Engineer: The target is a globin from Streptomyces sp. MZ04: MAENLSNEGNKSNKRNKSNDSNDSNDSNDSKGGEDGPRRESLYDHAGGEEALHRLEEVFYTKALADPVLRTLFPHRQPHHVDHLTWFTAESFGGPDRFTRELGFAHLIDVHRNLKITDEQRERFAALYLESLREAGLPDDEPFVGAVRSHIEFGTRVAQQNSHATSDDELHPLREVPRWQWQEGAEGSGTG

The starting binder is: SLAERLADLKRELAQLQRKLAETSDPASRRQIEKFIELVQYEIRLVVKRMARRAAGLDPDDDDDQ

This is the structural model for those sequences.
Amino acid sequence: MAENLSNEGNKSNKRNKSNDSNDSNDSNDSKGGEDGPRRESLYDHAGGEEALHRLEEVFYTKALADPVLRTLFPHRQPHHVDHLTWFTAESFGGPDRFTRELGFAHLIDVHRNLKITDEQRERFAALYLESLREAGLPDDEPFVGAVRSHIEFGTRVAQQNSHATSDDELHPLREVPRWQWQEGAEGSGTG
Amino acid sequence: SLAERLADLKRELAQLQRKLAETSDPASRRQIEKFIELVQYEIRLVVKRMARRAAGLDPDDDDDQ
Repeated sequence: MAENLSNEGNKSNKRNKSNDSNDSNDSNDSKGGEDGPRRESLYDHAGGEEALHRLEEVFYTKALADPVLRTLFPHRQPHHVDHLTWFTAESFGGPDRFTRELGFAHLIDVHRNLKITDEQRERFAALYLESLREAGLPDDEPFVGAVRSHIEFGTRVAQQNSHATSDDELHPLREVPRWQWQEGAEGSGTG
Repeated sequence: SLAERLADLKRELAQLQRKLAETSDPASRRQIEKFIELVQYEIRLVVKRMARRAAGLDPDDDDDQ
């Protein structure tokens, strides 16, 4: 999922979304719906918020400097790295702070009219995976694969929404997608 | 072009559907299904835009490289 790239010149207060009286039903189904033996979440395997923040900071710095991505990231925005971190953390089974503070509608709004090209989407995803390695997060293939799925899915949704000319052209996703370990996957080691 | 994009999306969908048929792990199947749904929505959008251009409802726009 691409970042809020557009006219966020001022601090958005979209984080007023119905606060956190949300449904704690994540606790409801987690292990029961999957036959996964994986004990820890992708969030915990990654090293928690601190490790993810490091990843997003490396990525954001590269994106600001990348000539293909520069029209999507014209200048550094306050809290951008924090928002990226919250989104990824939530996607990986960590705290649901992105949902509480910003809400998924915020992502839809910031992606509108960006007209993200295939080249930009592919560059974004490639740069993100490069940043994963540079930030020193785990390099085991099951984890890297989960990160790849996360970023490829998110950037495709963002690209689709960036070309929408009406609400019926938006991808139907309305909440932060969740990613889990695939069969047989476990943290085999980190570099 | 929109036509080239549609052909690419249909090819991608076919590949994902074959991969799903080869996959038994429930978590892996769920992830593939997310991408199948995503590609199906993209196909719907491209088809809709092609129909609008053919009917003269949208200006010709060459930003679909």

Analyst: All structures and binding effects here are computed predictions, not measurements.

Engineer: What does R30K+L38W+L45H do? Binder Leu38 rests against target Phe153, Arg156 and His171, Leu45 meets target Glu169, and Arg30 has no regular partner.

Analyst: The predicted effect is strongly negative, with no reliable placement of the binder. Tryptophan may be too bulky at 38, though the swaps aren't separated.

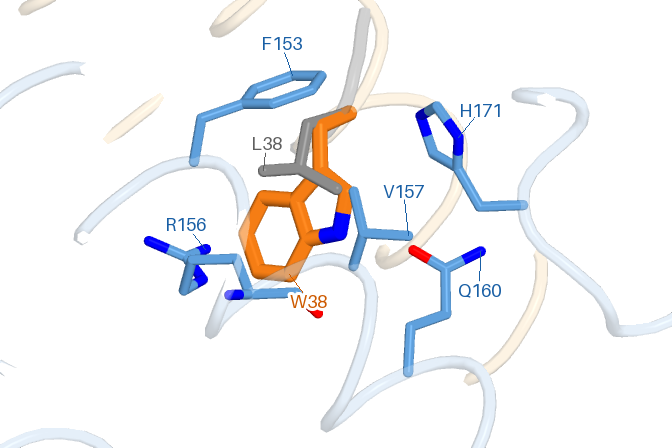
L38W overlaid on the earlier pose, with the old side chain gray, the new one orange, and target residues including Phe153 and His171 blue. These views use one predicted model apiece and draw its polar contacts as dashes; some don't hold up in repeat predictions, and the text doesn't count them.

Engineer: And S28Q+L38I? Binder Ser28 grazes target Gln182 and Glu183, and Leu38 changes again.

Analyst: The modelled interaction gets weaker. Gln28 meets target Gln182 and hydrogen-bonds to the Glu183 backbone, while Ile38 exchanges target Phe153 for Val157. Branching nearer the backbone may fit this site less well.

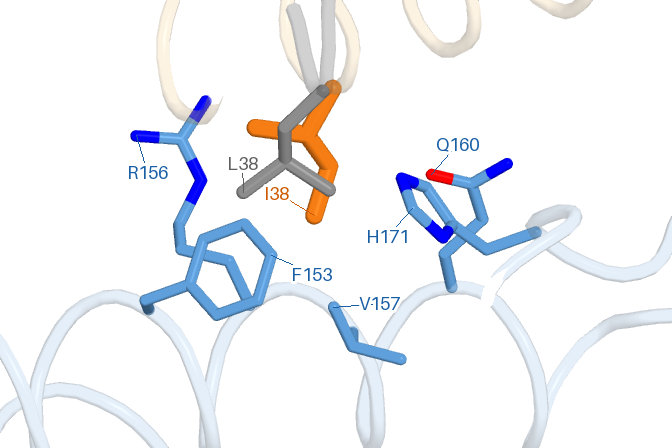
L38I among target Phe153, Arg156, Val157 and His171.

Engineer: What about R5W+Q31G? Binder Arg5 forms a salt bridge with target Asp118, while Gln31 touches target Trp179 and hydrogen-bonds to Gln182.

Analyst: The modelled interaction is much weaker, and no dependable complex emerges. Tryptophan cannot keep the salt bridge, and glycine may loosen the second helix.

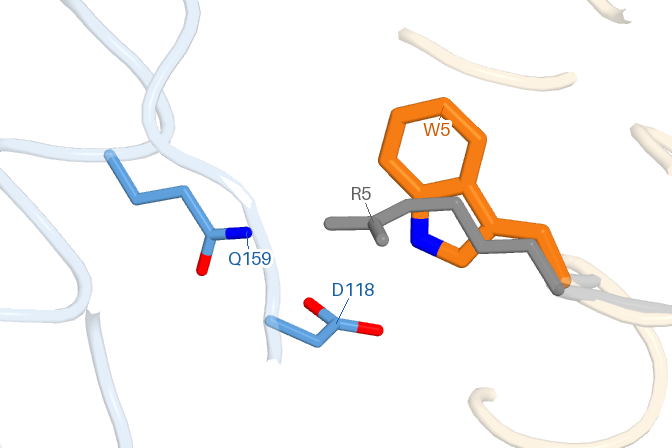
R5W on the earlier pose, near target Asp118 and Gln159.

Engineer: R5N+L38T+R49Q revisits binder Arg5 and Leu38 and replaces Arg49, which pairs with target Glu169 and bonds to the His163 backbone. What happens?

Analyst: A large negative effect is predicted, leaving the binding geometry uncertain. Losing charge pairs could contribute, as could a smaller, more polar residue at 38.

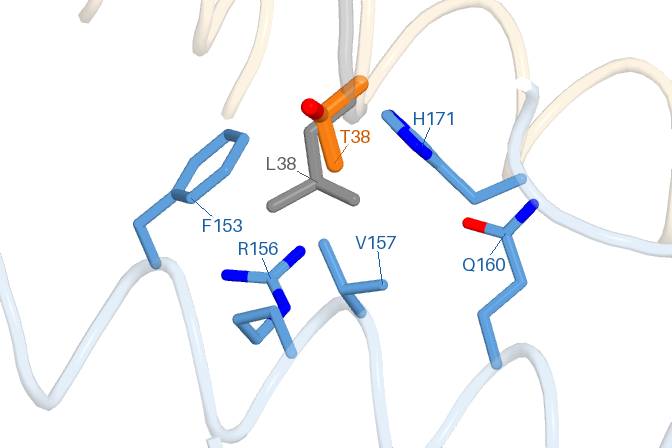
L38T on the earlier pose, beside target Phe153, Arg156 and His171.

Engineer: How does R5I+F35M+D63N fare? Besides Arg5, it changes binder Phe35, which lies against target Glu152 and Phe153, and Asp63, an unengaged loop residue.

Analyst: The modelled interaction weakens sharply, without a trustworthy pose. Methionine may be a poor substitute for a flat ring, but the Arg5 charge goes too.

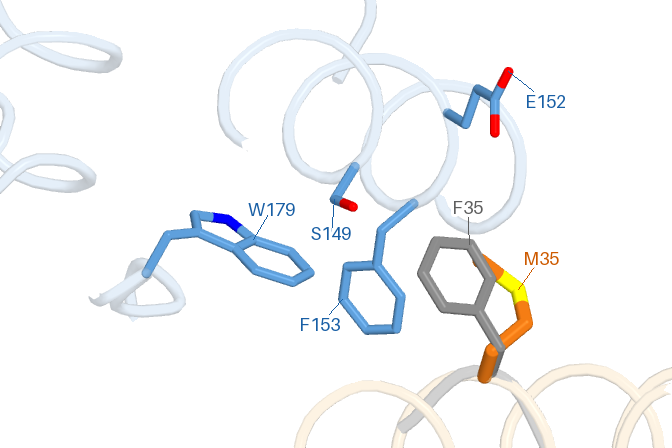
F35M on the earlier pose, with target Glu152, Phe153 and Trp179.

Engineer: And E12V+K34R+R49I? Binder Glu12 pairs with target Arg156, Lys34 lies on target Phe153 and Trp179, and Arg49 pairs with target Glu169.

Analyst: The predicted effect is heavily negative, and the binder's position is unresolved. Valine and isoleucine cannot form salt bridges, so Arg34 need not be the cause.

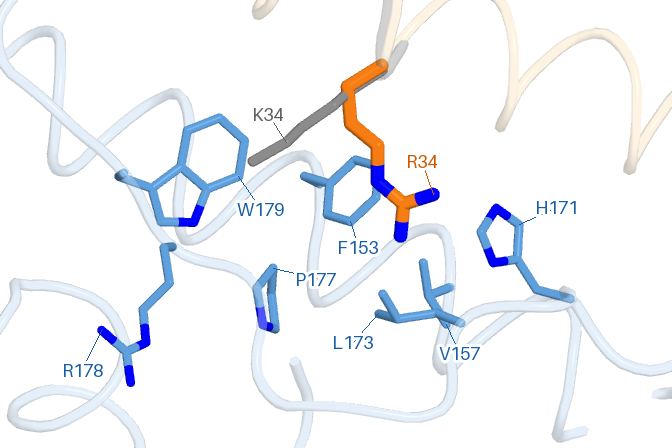
K34R on the earlier pose, near target Phe153 and Trp179.

Engineer: What of E12Q+R44A? It neutralizes binder Glu12, the partner of target Arg156, and trims binder Arg44, which has no lasting contact.

Analyst: The modelled interaction gets far weaker, with no convincing pose. The lost charge pair may matter, or Arg44 may help indirectly; this step cannot distinguish them.

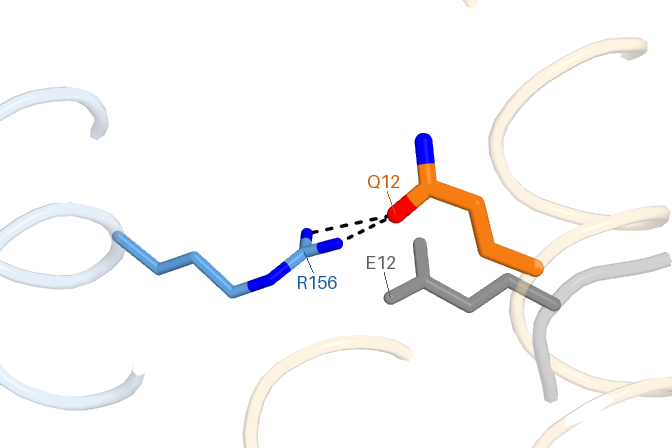
E12Q beside target Arg156.

Engineer: F35W+L38I changes binder residues that both touch target Phe153. What follows?

Analyst: A strongly negative predicted effect, with no reliable arrangement. The earlier step containing Ile38 cost less, which suggests tryptophan crowds position 35, although that step also carried Gln28.

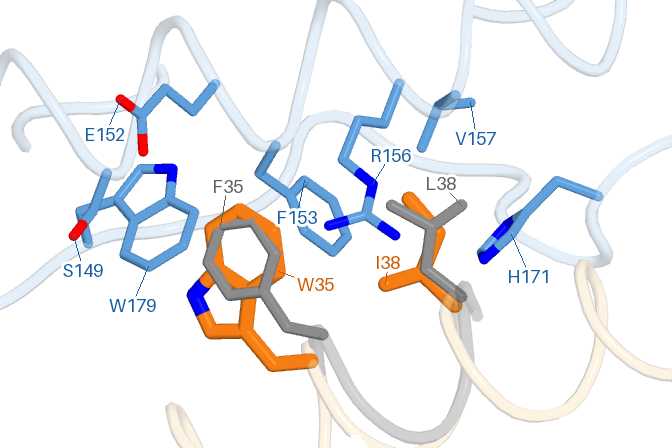
F35W+L38I near target Phe153, Arg156 and Trp179.

Engineer: How about R30H+K34L? Binder Arg30 lacks a stable contact, and Lys34 lies against target Phe153 and Trp179.

Analyst: The modelled interaction gets much stronger, and this becomes the incumbent. Leu34 sits on target Phe153, and His30 brushes target Arg178. Binder Ala27, Phe35 and Tyr41 gain contacts with target Gln180, Trp179 and Glu169 respectively, while binder Arg49 loses its links. Leucine probably suits the aromatic patch because it avoids burying a charge, but neither swap appears alone.

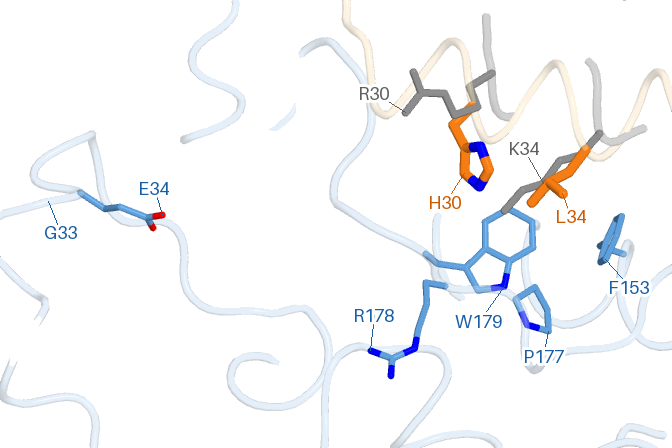
R30H+K34L with target Phe153, Arg178 and Trp179.

Engineer: From there, what does F35L+E37Q+L38V do? Binder Phe35 touches target Ser149, Phe153 and Trp179; Glu37 skims target His171 and Pro172; Leu38 meets target Phe153, Arg156, Val157 and His171.

Analyst: The predicted effect is large and negative. Leu35 keeps only target Phe153, Gln37 disengages, and Val38 loses target Val157 despite gaining a backbone hydrogen bond to Gln160. Binder Lys48 also loses its salt bridge to target Asp168. The smaller side chains probably underfill the interface.

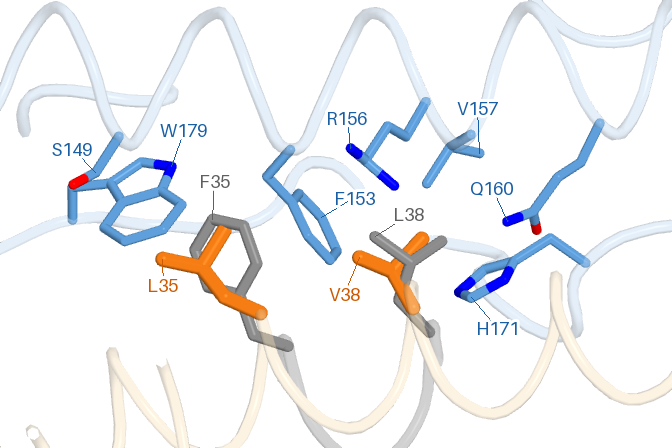
F35L+L38V with target Phe153, Val157 and Trp179.

Engineer: And E12D+Q31M? Binder Glu12 pairs with target Arg156, while Gln31 contacts target Trp179 and Gln182 and bonds to the Gln180 backbone.

Analyst: The modelled interaction is far weaker, its geometry unclear. Aspartate may fall short of the arginine, and methionine lacks the amide for that hydrogen bond.

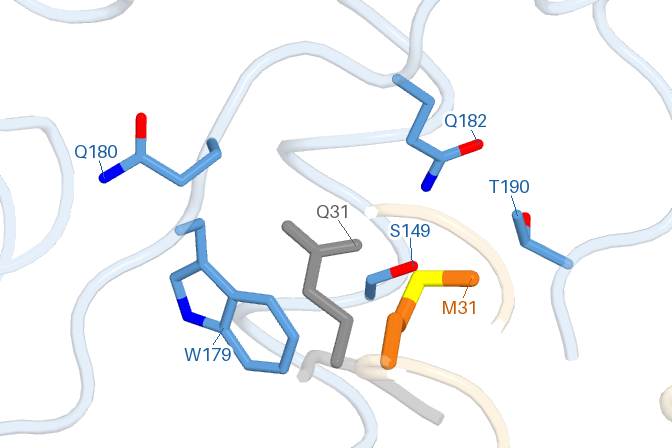
Q31M near target Trp179, Gln180 and Gln182.

Engineer: What about A27G+Q31N+E42L? Binder Ala27 touches target Gln180, Gln31 holds that same loop, and Glu42 pairs with target Arg156 and touches Gln160.

Analyst: The predicted effect is positive, so these swaps join the incumbent. Asn31 keeps the target's Trp179 contact and Gln180 backbone bond, and hydrogen-bonds to Gln182. Gly27 only grazes the loop, while binder His30 now touches target Gln180 and bonds to the Arg178 backbone. Leu42 retains target Gln160 without the salt bridge. Smaller residues at 27 and 31 may let the loop settle closer.

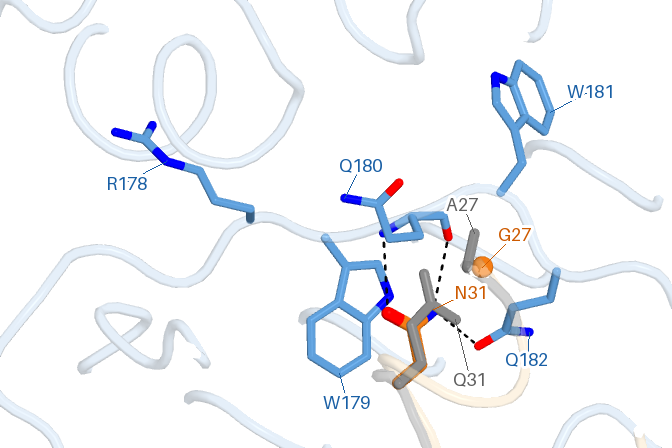
A27G+Q31N near target Trp179, Gln180 and Gln182, with the old binder overlaid on the new pose.

Engineer: How does N31Q+Y41F compare? Binder Asn31 holds that loop, while Tyr41 bonds to the backbone of target Asp168 and Leu170 and lies along Leu170, His171 and Pro172.

Analyst: The modelled interaction weakens. The binder shifts, His30 loses its loop contacts, and Gln31 no longer bonds to target Gln182. Phe41 keeps the ring's packing without the hydrogen bonds, so the missing hydroxyl may matter, as may the longer residue at 31.

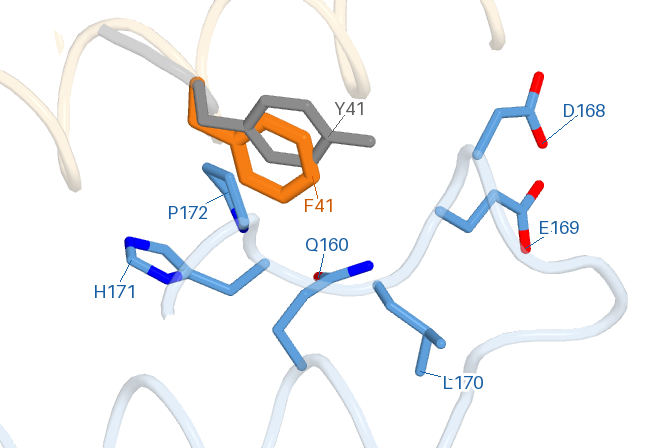
Y41F beside target Asp168, Leu170, His171 and Pro172.

Engineer: And K19D+L38R+Y41K? Binder Lys19 brushes the target's C-terminal tail, while Leu38 and Tyr41 both touch target His171.

Analyst: The predicted effect is severely negative, with no credible placement. Charges at 38 and 41 probably disrupt packing, and target Arg156 could repel Arg38.

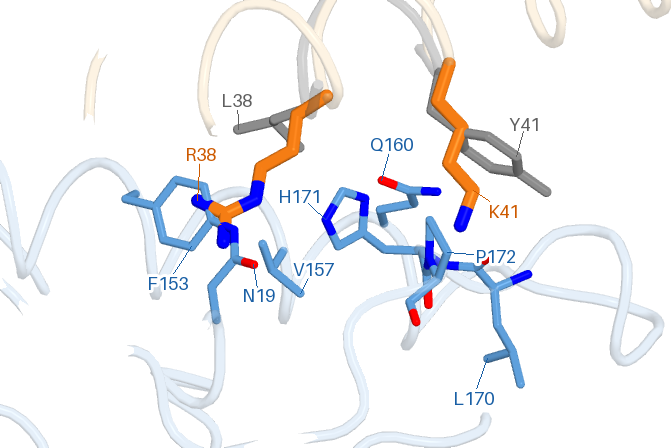
L38R+Y41K on the earlier pose, near target Phe153, His171 and Pro172.

Engineer: What does N31F+L34D+F35L do? These binder positions all touch target Trp179, and 34 and 35 also meet target Phe153.

Analyst: The modelled interaction gets much weaker, and no pose is dependable. Aspartate likely resists burial against aromatic rings, while losing the amide at 31 and the ring at 35 may add to the cost.

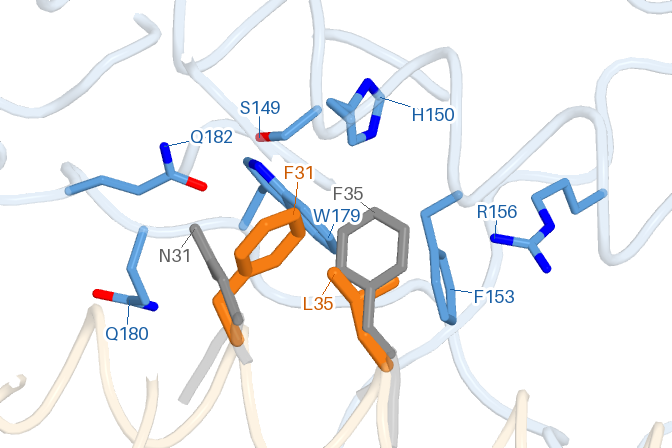
N31F+F35L on the earlier pose, with target Phe153, Trp179 and Gln180.

Engineer: And E12Q+K19A+L34F? Binder Glu12 pairs with target Arg156, Lys19 skims the target's tail, and Leu34 touches target Asn19, Phe153 and Trp179.

Analyst: The predicted effect is about neutral, so the incumbent stays. Gln12 hydrogen-bonds to target Arg156, Ala19 has no regular partner, and Phe34 meets target Phe153, Pro177 and Trp179. Here, position 34 seems to accept another hydrophobic residue, and the charge at 12 looks dispensable.

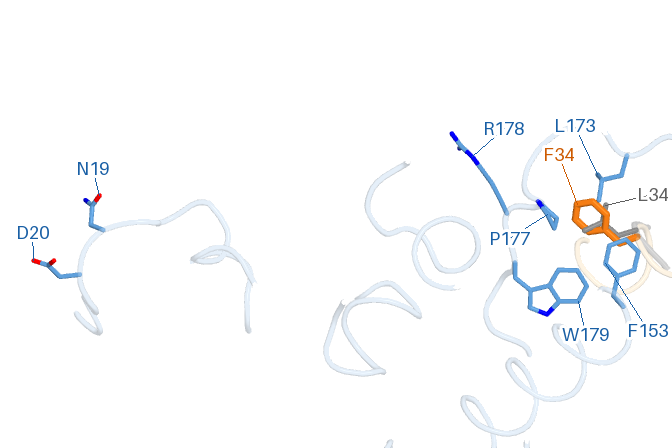
L34F among target Phe153, Pro177 and Trp179.

Engineer: Which design is best overall?

Analyst: The one carrying A27G+R30H+Q31N+K34L+E42L, whose modelled interaction is far stronger than the start's, with a confidently predicted interface: SLAERLADLKRELAQLQRKLAETSDPGSRHNIELFIELVQYLIRLVVKRMARRAAGLDPDDDDDQ

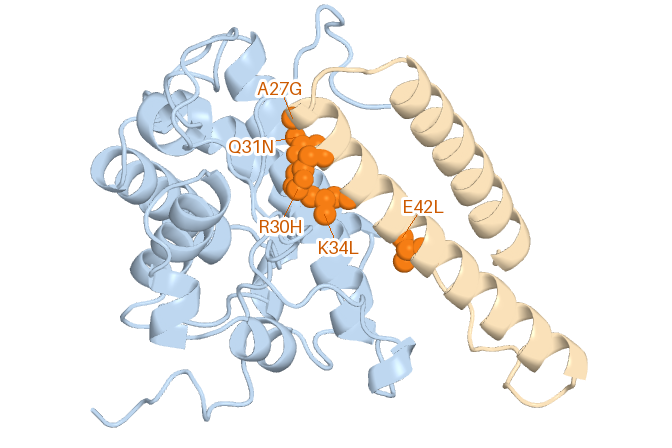
The final complex, with the target pale blue, the binder pale orange and side chains changed from the start as orange spheres.

Engineer: What does this target want from a binder?

Analyst: The predictions favor a hydrophobic face on the binder's second helix: leucine or perhaps phenylalanine at 34, Phe35 and Leu38, together covering target Phe153, Val157, His171 and Trp179. Around it, they favor hydrogen bonds to the target's loop backbones, from binder His30 and Asn31 at one end and Tyr41 at the other. Binder Glu12 and Lys48 pair with target Arg156 and Asp168, though the salt bridges from binder positions 42 and 49 appear expendable.

They disfavor charge in the hydrophobic patch, resized or reshaped side chains at 35 and 38, and nonpolar residues at 31. Every step replacing binder Arg5 also fares badly. Since the swaps all come in combination, these preferences for single positions remain inferences.